The target is a dienelactone hydrolase domain-containing protein from bacteria, and the chain shown may be one domain of it. Proteins of this family generally have an alpha/beta hydrolase fold, with a central sheet flanked by helices. The binder is a 63-residue minibinder. Every pose and every binding outcome on this page is a computer prediction; nothing here has been measured.

Target sequence: MPPGVTFHTSSTFDLRPFPRAELVYAGFSLGVLPAQKLAQARAGAQGARLFYSCVPVSEFGSAWPDGVPMQVHGMDADPIFAGEGDLDAARALVESTTTAELFLYPGDPHYFADSSLPSYDAAAAALLRHRTLAFLAIHPG

Starting binder sequence: EERYLKLKIFAYRMDDDKKPIEVALYLAQDENGNITIVDVEVDSDDDDDDDIVSSIIDIFLKN

Predicted structure:
Amino acid sequence: MPPGVTFHTSSTFDLRPFPRAELVYAGFSLGVLPAQKLAQARAGAQGARLFYSCVPVSEFGSAWPDGVPMQVHGMDADPIFAGEGDLDAARALVESTTTAELFLYPGDPHYFADSSLPSYDAAAAALLRHRTLAFLAIHPG
Amino acid sequence: EERYLKLKIFAYRMDDDKKPIEVALYLAQDENGNITIVDVEVDSDDDDDDDIVSSIIDIFLKN
């Protein structure tokens, strides 16, 4: 079987042994805190993906590390993301960092990509997932 | 050629923000860009976290 030709969401996994992998850190809402901490501080970080939230770079360092790509994803009218400072932090990060991108989705739910919640927005979630797979396919090359 | 990628994911339950759920996805990518899960590691204290872990996996790997 050629490696990697099949994509599975619920397949059985081999737990041991596993070769070293390039590391991308992701966080959902409050989970962006450890994701940003590791992406900003850990040598060899390959990227970050922040969903629904973003804190200022100054929480974990003086600047976003050179050459570490990252994306922030959030709803443009989400009162938490847009109204509590996270969007401002994301805009400041993108302005100071050429490898950072901000993607805004039209709407107001916070947890828009979680299909188990009534806040789920299927169109936004599909686009977020597409962008996630594209990011992983390109980085870290 | 096959690349190995690790995606370390942090999430919190909506009703408990003191102990995160950590999920590590180990991915293989072929030369065509197809991504396959080769391993999943979950670090959570509660068996009830299975639905949250499934939702995380669905966000990243569902077509």

The site on the target combines three kinds of surface. Its strands contribute a run from E22 to F28, plus R49 and F51. Its helices contribute mostly greasy residues, among them L30, P34, A35, L38, L133 and L136, with R129 as a charged exception. The loops around them are mixed: F7, F13 and F18 are aromatic, D14 is acidic, and R16 and R42 are basic. The starting binder has no settled predicted placement on this surface, so its contacts can't be read reliably. Each mutant below is compared with the working design, meaning the best one up to that point.

The first mutation is K8E, in the binder's first strand. With no dependable pose for the starting design, there is no trustworthy list of what K8 touches. The K8E variant's affinity for the target is estimated to be higher than that of the working design, so E8 is carried forward. In the new pose, E8 pairs backbone to backbone with the target's V24 and A26 and lies against its Y25. Charge may be part of the reason, since the target's basic R42 is near this stretch and should tolerate a glutamate better than a lysine.

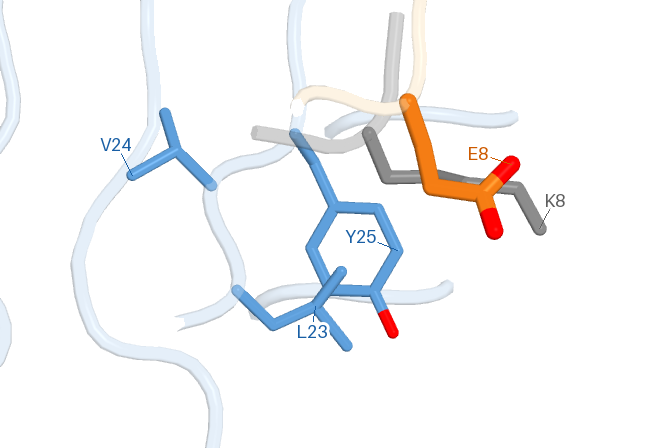
Close-up of K8E with the target's L23, V24 and Y25; the old side chain is gray, the new one orange and the target's residues blue. Dashes in these pictures mark polar contacts in a single prediction; the description keeps to bonds found in a majority of the models.

The next mutant carries K62R, in the loop at the binder's C-terminal end. K62 makes no lasting contact with the target. When K62R is introduced into the working design, binding to the target is predicted to be weakened, and K62 stays. The arginine only grazes the target's R129. Two positive charges close together would be expected to repel, which may explain the drop.

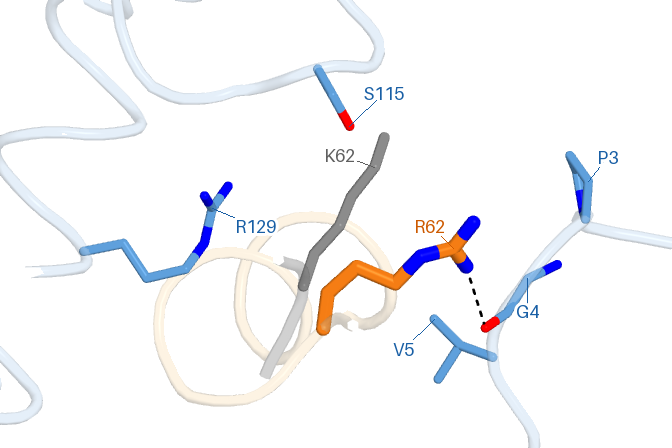
Close-up of K62R near the target's R129, with P3, G4, V5 and S115 also drawn.

Y12P falls in the loop that follows the binder's first strand. Y12 rests on the target's L30 and G31. By prediction, Y12P leaves the binder a stronger binder, and P12 joins the working design. The proline moves over to the target's F28 and S29, while two binder contacts elsewhere disappear: M14 with the target's Y111, and D17 with its L30. The contact list doesn't show an obvious gain, so the benefit may come from proline's stiffness steadying the loop.

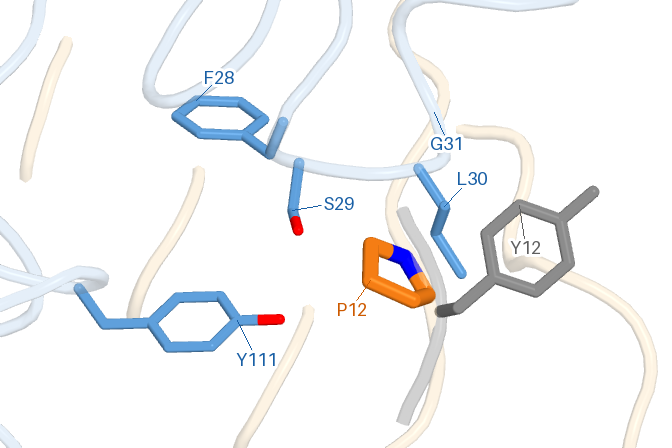
Close-up of Y12P with the target's F28, S29, L30, G31 and Y111.

S54K changes a position in the binder's helix where the serine has no steady partner on the target. Introduce S54K and what you get is, by prediction, no real shift in binding; the working design keeps S54. The lysine finds no steady partner either. That fits a side chain with little influence on the interface, whether small or long and charged.

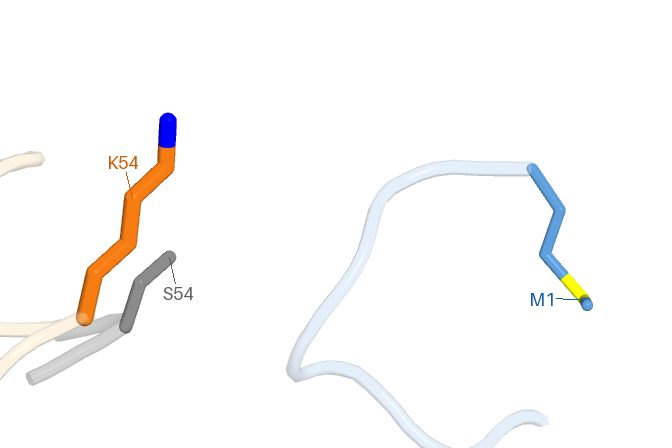
Close-up of S54K with the target's M1.

F10I goes back to the first strand. F10 pairs through its backbone with the target's A26 and F28, and its ring fills a greasy patch formed by the target's G31, P34, A35 and L38. F10I in the binder: likely a much poorer binder than the working design, so F10 is kept. The mutant has no reliable pose, which means its new contacts can't be listed. Isoleucine is greasy too, but it is smaller and has no ring, so it probably fills this patch less well.

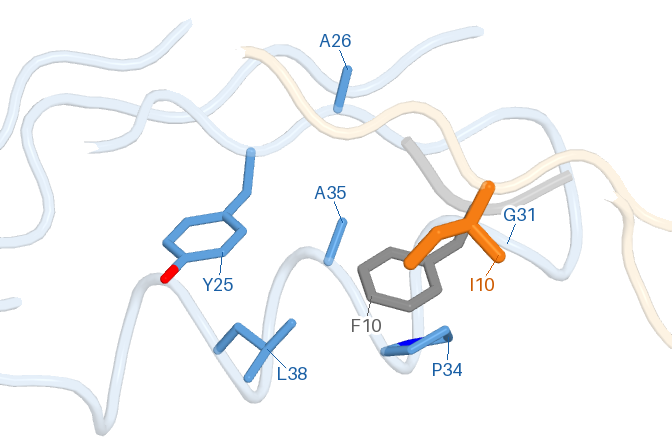
Close-up of F10I with the target's Y25, A26, G31, P34, A35 and L38.

I37V is a mutation in the binder's third strand. In the working design, I37 has no steady contact with the target. The I37V variant's affinity for the target is estimated to be close to that of the working design, and I37 stays. V37 comes just within reach of the target's V5. The two side chains are similar in shape and greasiness, so a small effect is unsurprising.

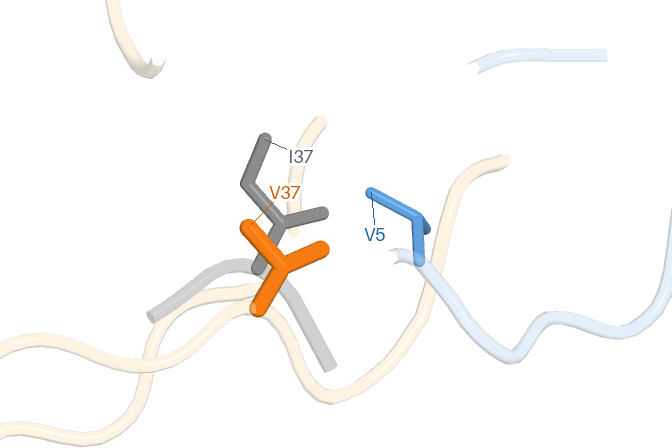
Close-up of I37V with the target's V5.

The next mutant combines three mutations: D50I and I59V in the binder's helix, and K62P in its C-terminal loop. D50 and K62 have no steady contact with the target, while I59 lies against the target's F28 and A113. When D50I, I59V and K62P are introduced together into the working design, binding to the target is predicted to be improved, and all three are carried forward. I50 now rests on the target's M1, V59 keeps F28 and swaps A113 for F51, and P62 just reaches L133. Elsewhere, the binder's Q29 picks up the target's A137 and its V40 picks up V5, while P12 loses F28. Trading an acidic residue for a greasy one beside M1 is a plausible help, but the three mutations come as a set and none can be given the credit.

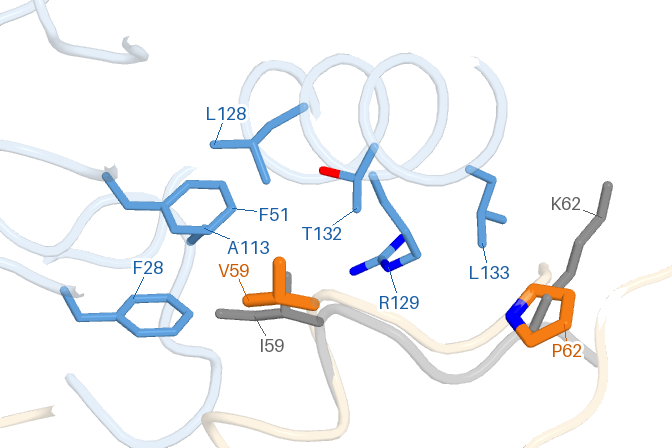
Close-up of I59V and K62P with the target's F28, F51, A113, L128, R129, T132 and L133.

E8Y revisits position 8. E8 pairs through its backbone with the target's V24 and A26, touches L23 and Y25, and forms a salt bridge with R42. By prediction, E8Y leaves the binder a stronger binder, and Y8 replaces E8 in the working design. The tyrosine keeps the backbone pairing and Y25, gives up R42, and reaches the target's F13 and D14. The binder's K6 now forms a salt bridge with D14, P12 regains F28 and P20 meets G31. In exchange, A11 loses F28, Q29 loses A137 and D58 loses its salt bridge with R129. A likely reason is that a large uncharged side chain suits the neighborhood of F13 and D14 better than an acidic one.

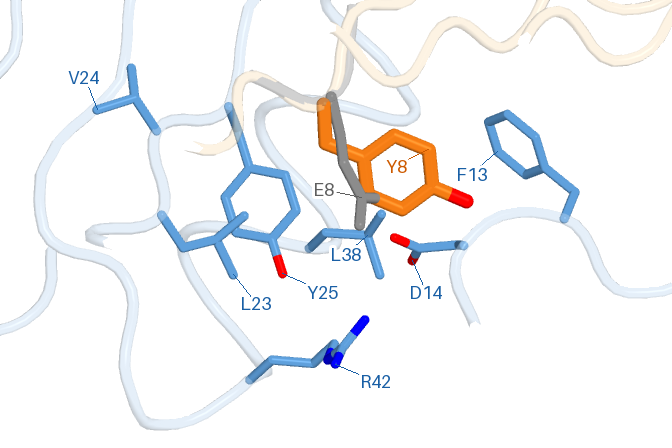
Close-up of E8Y with the target's F13, D14, L23, V24, Y25, L38 and R42.

K6P also sits in the first strand. K6 forms a salt bridge with the target's D14, pairs through its backbone with E22 and V24, and lies against L23. Introduce K6P and what you get is a predicted decline in binding, so K6 stays. P6 touches the target's F18 and L23 but has neither the salt bridge nor the backbone bonds. Nearby, the binder's R3 loses its bonds to the target's E22 and L136, and Y4 loses F18, although L5 gains P140 and Y8 gains L15 and L23. Proline can't supply lysine's charge and is a poor fit for regular strand pairing, which probably accounts for the loss.

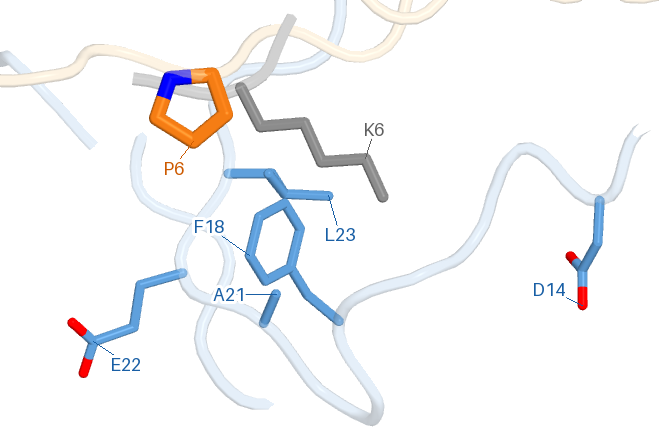
Close-up of K6P with the target's D14, F18, A21, E22 and L23.

L5Y is next door. L5 rests on the target's L136. L5Y in the binder: likely a far poorer binder than the working design, so the leucine is kept. Y5 makes more contacts of its own, touching the target's E22 and P140 and hydrogen-bonding to the backbone of L136. However, R3 loses its salt bridge with the target's E22 and its bond to L136, and the binder's L7 loses L136 too. The larger, more polar tyrosine probably crowds its neighbors.

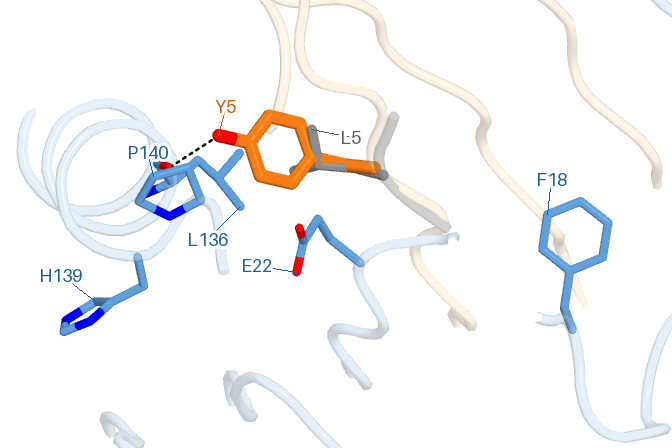
Close-up of L5Y with the target's F18, E22, L136, H139 and P140.

F10N tests position 10 again. F10 still has its backbone pairing with the target's A26 and F28 and its greasy contacts with G31, P34, A35 and L38. The F10N variant's affinity for the target is estimated to be far lower than that of the working design, and F10 stays. N10 keeps the backbone pairing along with G31 and P34, but no longer touches A35 or L38. Three other binder contacts go as well: K6 with the target's D14, L7 with its L136, and E41 with the backbone of D14. Asparagine is smaller than phenylalanine, and polar besides, so it probably leaves the greasy patch poorly filled.

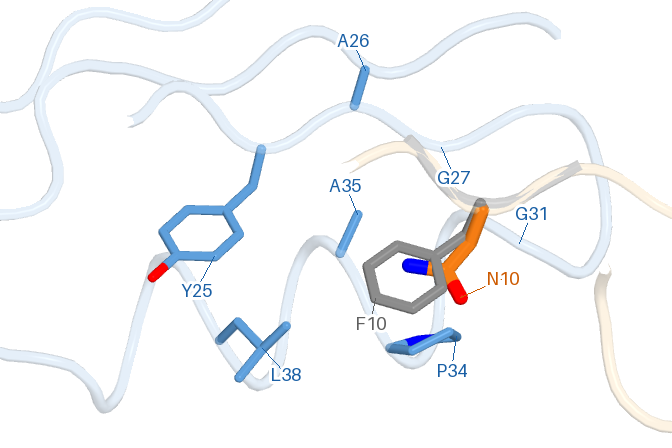
Close-up of F10N with the target's Y25, A26, G27, G31, P34, A35 and L38.

Y4P is near the start of the first strand. Y4 lies against the target's F18 and A21 and pairs through its backbone with E22. When Y4P is introduced into the working design, binding to the target is predicted to be greatly weakened, so Y4 is retained. P4 has no steady contact at all. The binder's R3 loses both of its bonds and K6 loses D14; new contacts from I35 to the target's L136 and from V40 to its T6 don't make up for this. Proline lacks the aromatic ring and tends to interrupt a strand, a likely reason for the damage.

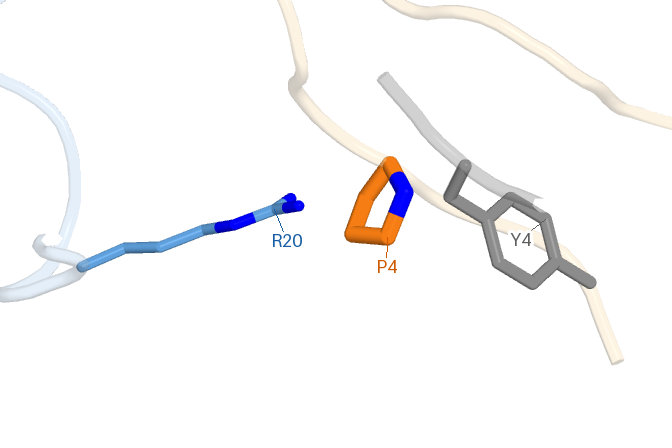
Close-up of Y4P, with the old binder laid onto the new pose, and the target's R20.

I9L is a subtle change in the same strand. I9 rests on the target's F28. By prediction, I9L leaves the binder a weaker binder, and I9 stays. L9 actually touches both A26 and F28, and elsewhere the binder's Q29 gains A137 while I35 gains L133 and L136. Against that, the binder's F60 lets go of the target's A26 and F51. The contacts at position 9 don't explain the result; the loss of F60's aromatic packing may.

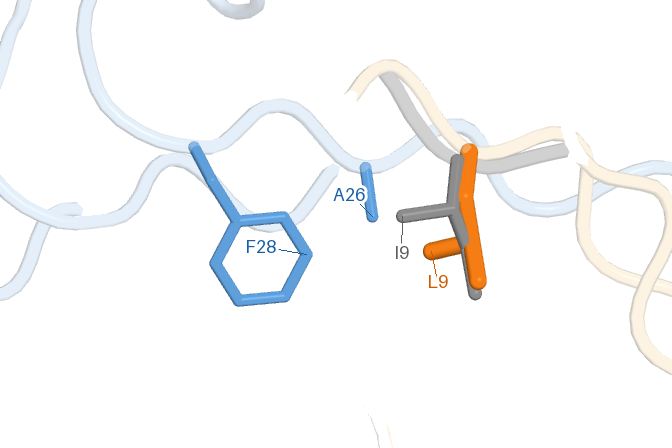
Close-up of I9L with the target's A26 and F28.

R3L removes a charge near the binder's N-terminus. R3 forms a salt bridge with the target's E22, hydrogen-bonds to the backbone of L136 and lies against P140. Introduce R3L and what you get is a predicted decline in binding, so R3 is kept. L3 has no steady contact. The binder's Y4 also loses F18, A21 and its backbone bond to E22, while Y8 gains L15 and L23. Leucine can't answer the negative charge of the target's E22, the likeliest cause of the loss.

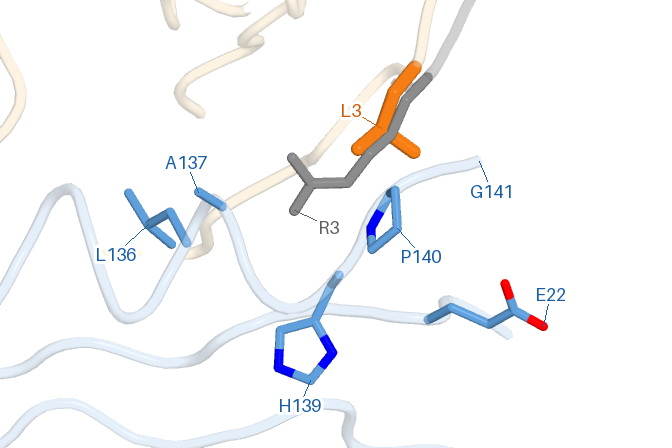
Close-up of R3L with the target's E22, L136, A137, H139, P140 and G141.

P20Y is in a binder loop, where P20 touches the target's G31. P20Y in the binder: likely on par with the working design, which keeps P20. Y20 covers more of the target, touching L30, G31 and P34. The binder's R3 gains a bond to the backbone of A137, L5 gains E22, and P12 exchanges F28 for S29. Meanwhile S55 loses its hydrogen bond to S116 and L61 loses P2. The gains and losses may simply offset each other.

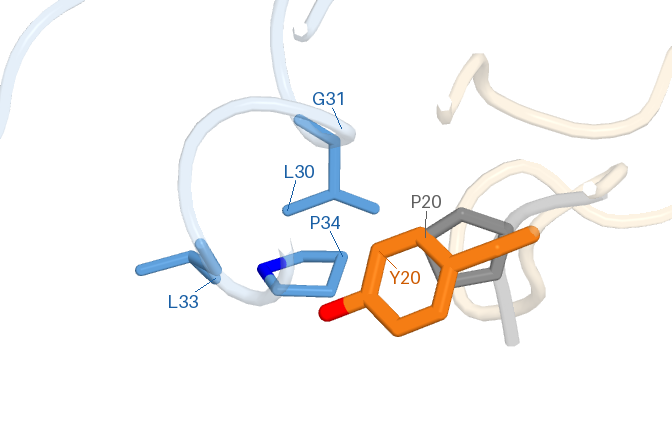
Close-up of P20Y with the target's L30, G31, L33 and P34.

Y8M puts a third kind of side chain in place of the original lysine. Y8 touches the target's F13, D14 and Y25 and pairs through its backbone with V24 and A26. The Y8M variant's affinity for the target is estimated to be close to that of the working design, and Y8 stays. M8 keeps the backbone pairing and Y25 but not F13 or D14. The binder also loses K6's salt bridge with D14, its own E22's contact with F13, and Y26's contact with R16; P12 gains S29. An aromatic ring therefore seems unnecessary here, and a sizable uncharged side chain may be enough.

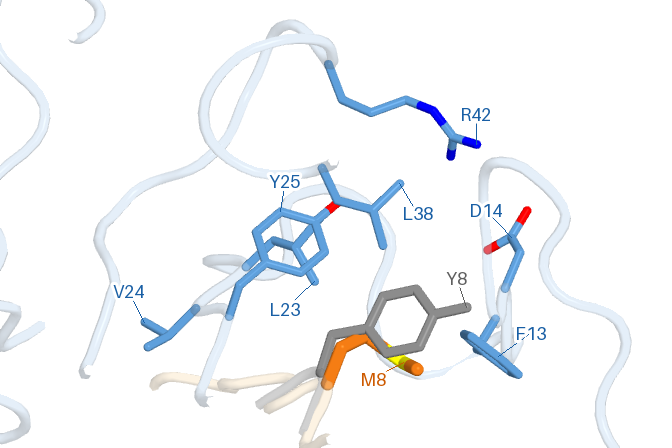
Close-up of Y8M with the target's F13, D14, L23, V24, Y25, L38 and R42.

Q29L is in the binder's second strand, where Q29 only skims the target's A137. When Q29L is introduced into the working design, binding to the target is predicted to be weakened, and Q29 stays. L29 skims the same alanine. Elsewhere, the binder's V42 gains a backbone bond to S10 and D58 a salt bridge with R129, but R3 loses E22 and L136, and Y4 loses F18. Nothing at position 29 itself explains the drop, though the loss of R3's bonds may contribute.

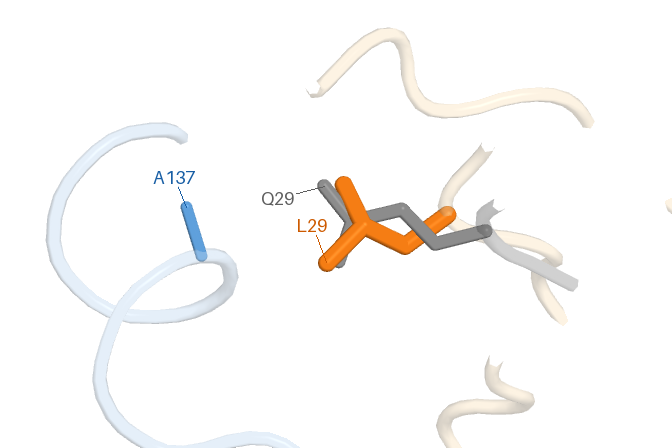
Close-up of Q29L with the target's A137.

L7F enlarges a greasy residue in the first strand. L7 lies against the target's V24 and L136. By prediction, L7F leaves the binder a much weaker binder, so L7 is kept. F7 holds on to both partners and adds R49, and Y8 gains L15. Yet Y4 loses A21 and its backbone bond to E22, and K6 loses D14. The bulkier ring probably disturbs the strand more than its extra contact helps.

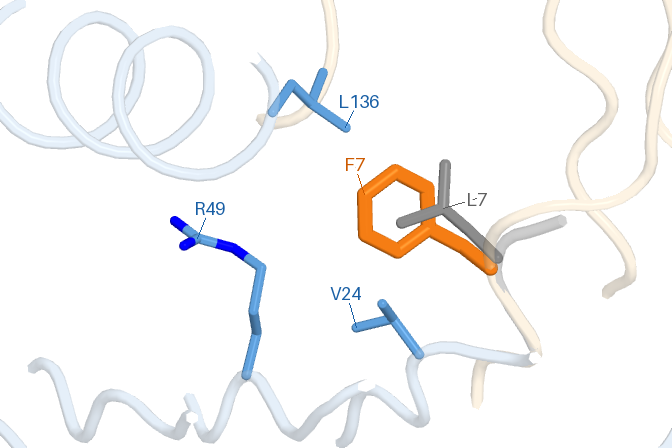
Close-up of L7F with the target's V24, R49 and L136.

Another mutant combines K6P, Y8E and P20L. K6 holds the target's D14, E22, V24 and L23; Y8 touches F13, D14 and Y25 and pairs with V24 and A26; P20 touches G31. Introduce K6P, Y8E and P20L together and what you get is a predicted decline in binding, so none is carried forward. P6 keeps L23 and one backbone bond, to V24. E8 keeps its backbone pairing and Y25, and L20 spreads over L30, G31 and P34. The binder's A11, V40 and E41 gain F28, T6 and H8, but R3 loses E22, and Y4 loses A21 and its bond to E22. K6P alone is also predicted to weaken binding, and glutamate at position 8 has already ranked below tyrosine, so both may contribute; the share of P20L is unknown.

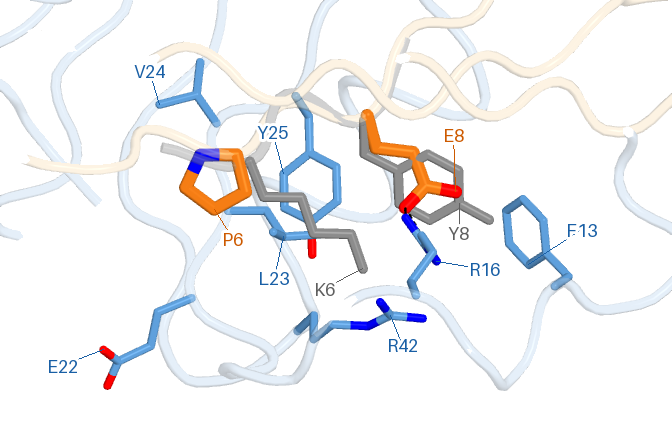
Close-up of Y8E and K6P with the target's F13, R16, E22, L23, V24, Y25 and R42.

The overall best is therefore the design that took on E8Y. It differs from the start by K8Y, Y12P, D50I, I59V and K62P, and its predicted affinity is far higher. Unlike the start, it has a confident modelled pose.

Final binder sequence: EERYLKLYIFAPRMDDDKKPIEVALYLAQDENGNITIVDVEVDSDDDDDIDIVSSIIDVFLPN

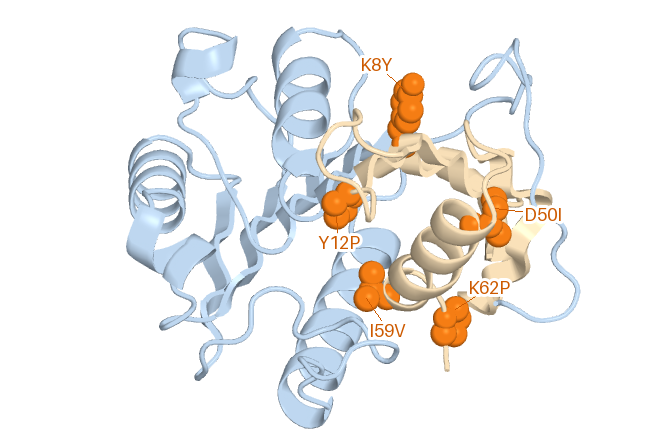
The whole final complex, with the target in pale blue, the binder in pale orange and the side chains that differ from the start as orange spheres.

What the predictions favor for this target is, above all, an intact first strand, residues 3 to 10 of the binder, pairing with the target's E22 to F28. F10 is the clearest anchor: its large aromatic ring suits the greasy patch of G31, P34, A35 and L38, and both smaller replacements are predicted to cost a great deal. Positions 5 and 7 favor leucine over bulkier aromatics, and position 9 favors isoleucine over leucine. Y4 offers a ring to F18 and A21 and a backbone bond to E22. R3 supplies a positive charge for the target's E22, and K6 one for D14, though Y8M holds its rank without the K6 bridge, so that bridge alone isn't decisive. Position 8 favors a sizable uncharged side chain, tyrosine or methionine, over glutamate, and glutamate over lysine.

Outside that strand, the advice is softer. Proline is predicted to help in the loop at position 12, but to harm strand positions 4 and 6. Position 20 tolerates proline or tyrosine, S54 and I37 tolerate the swaps tried, and Q29 is better left alone for reasons that remain unclear. Greasy helix residues facing the target's M1, F28 and F51 look favorable, but I50, V59 and P62 arrived together, so their separate worth is unknown. At position 62, arginine near the target's R129 is best avoided. The third strand's D39, modelled in a salt bridge with the target's R16, also looks worth keeping, although no mutant tests it.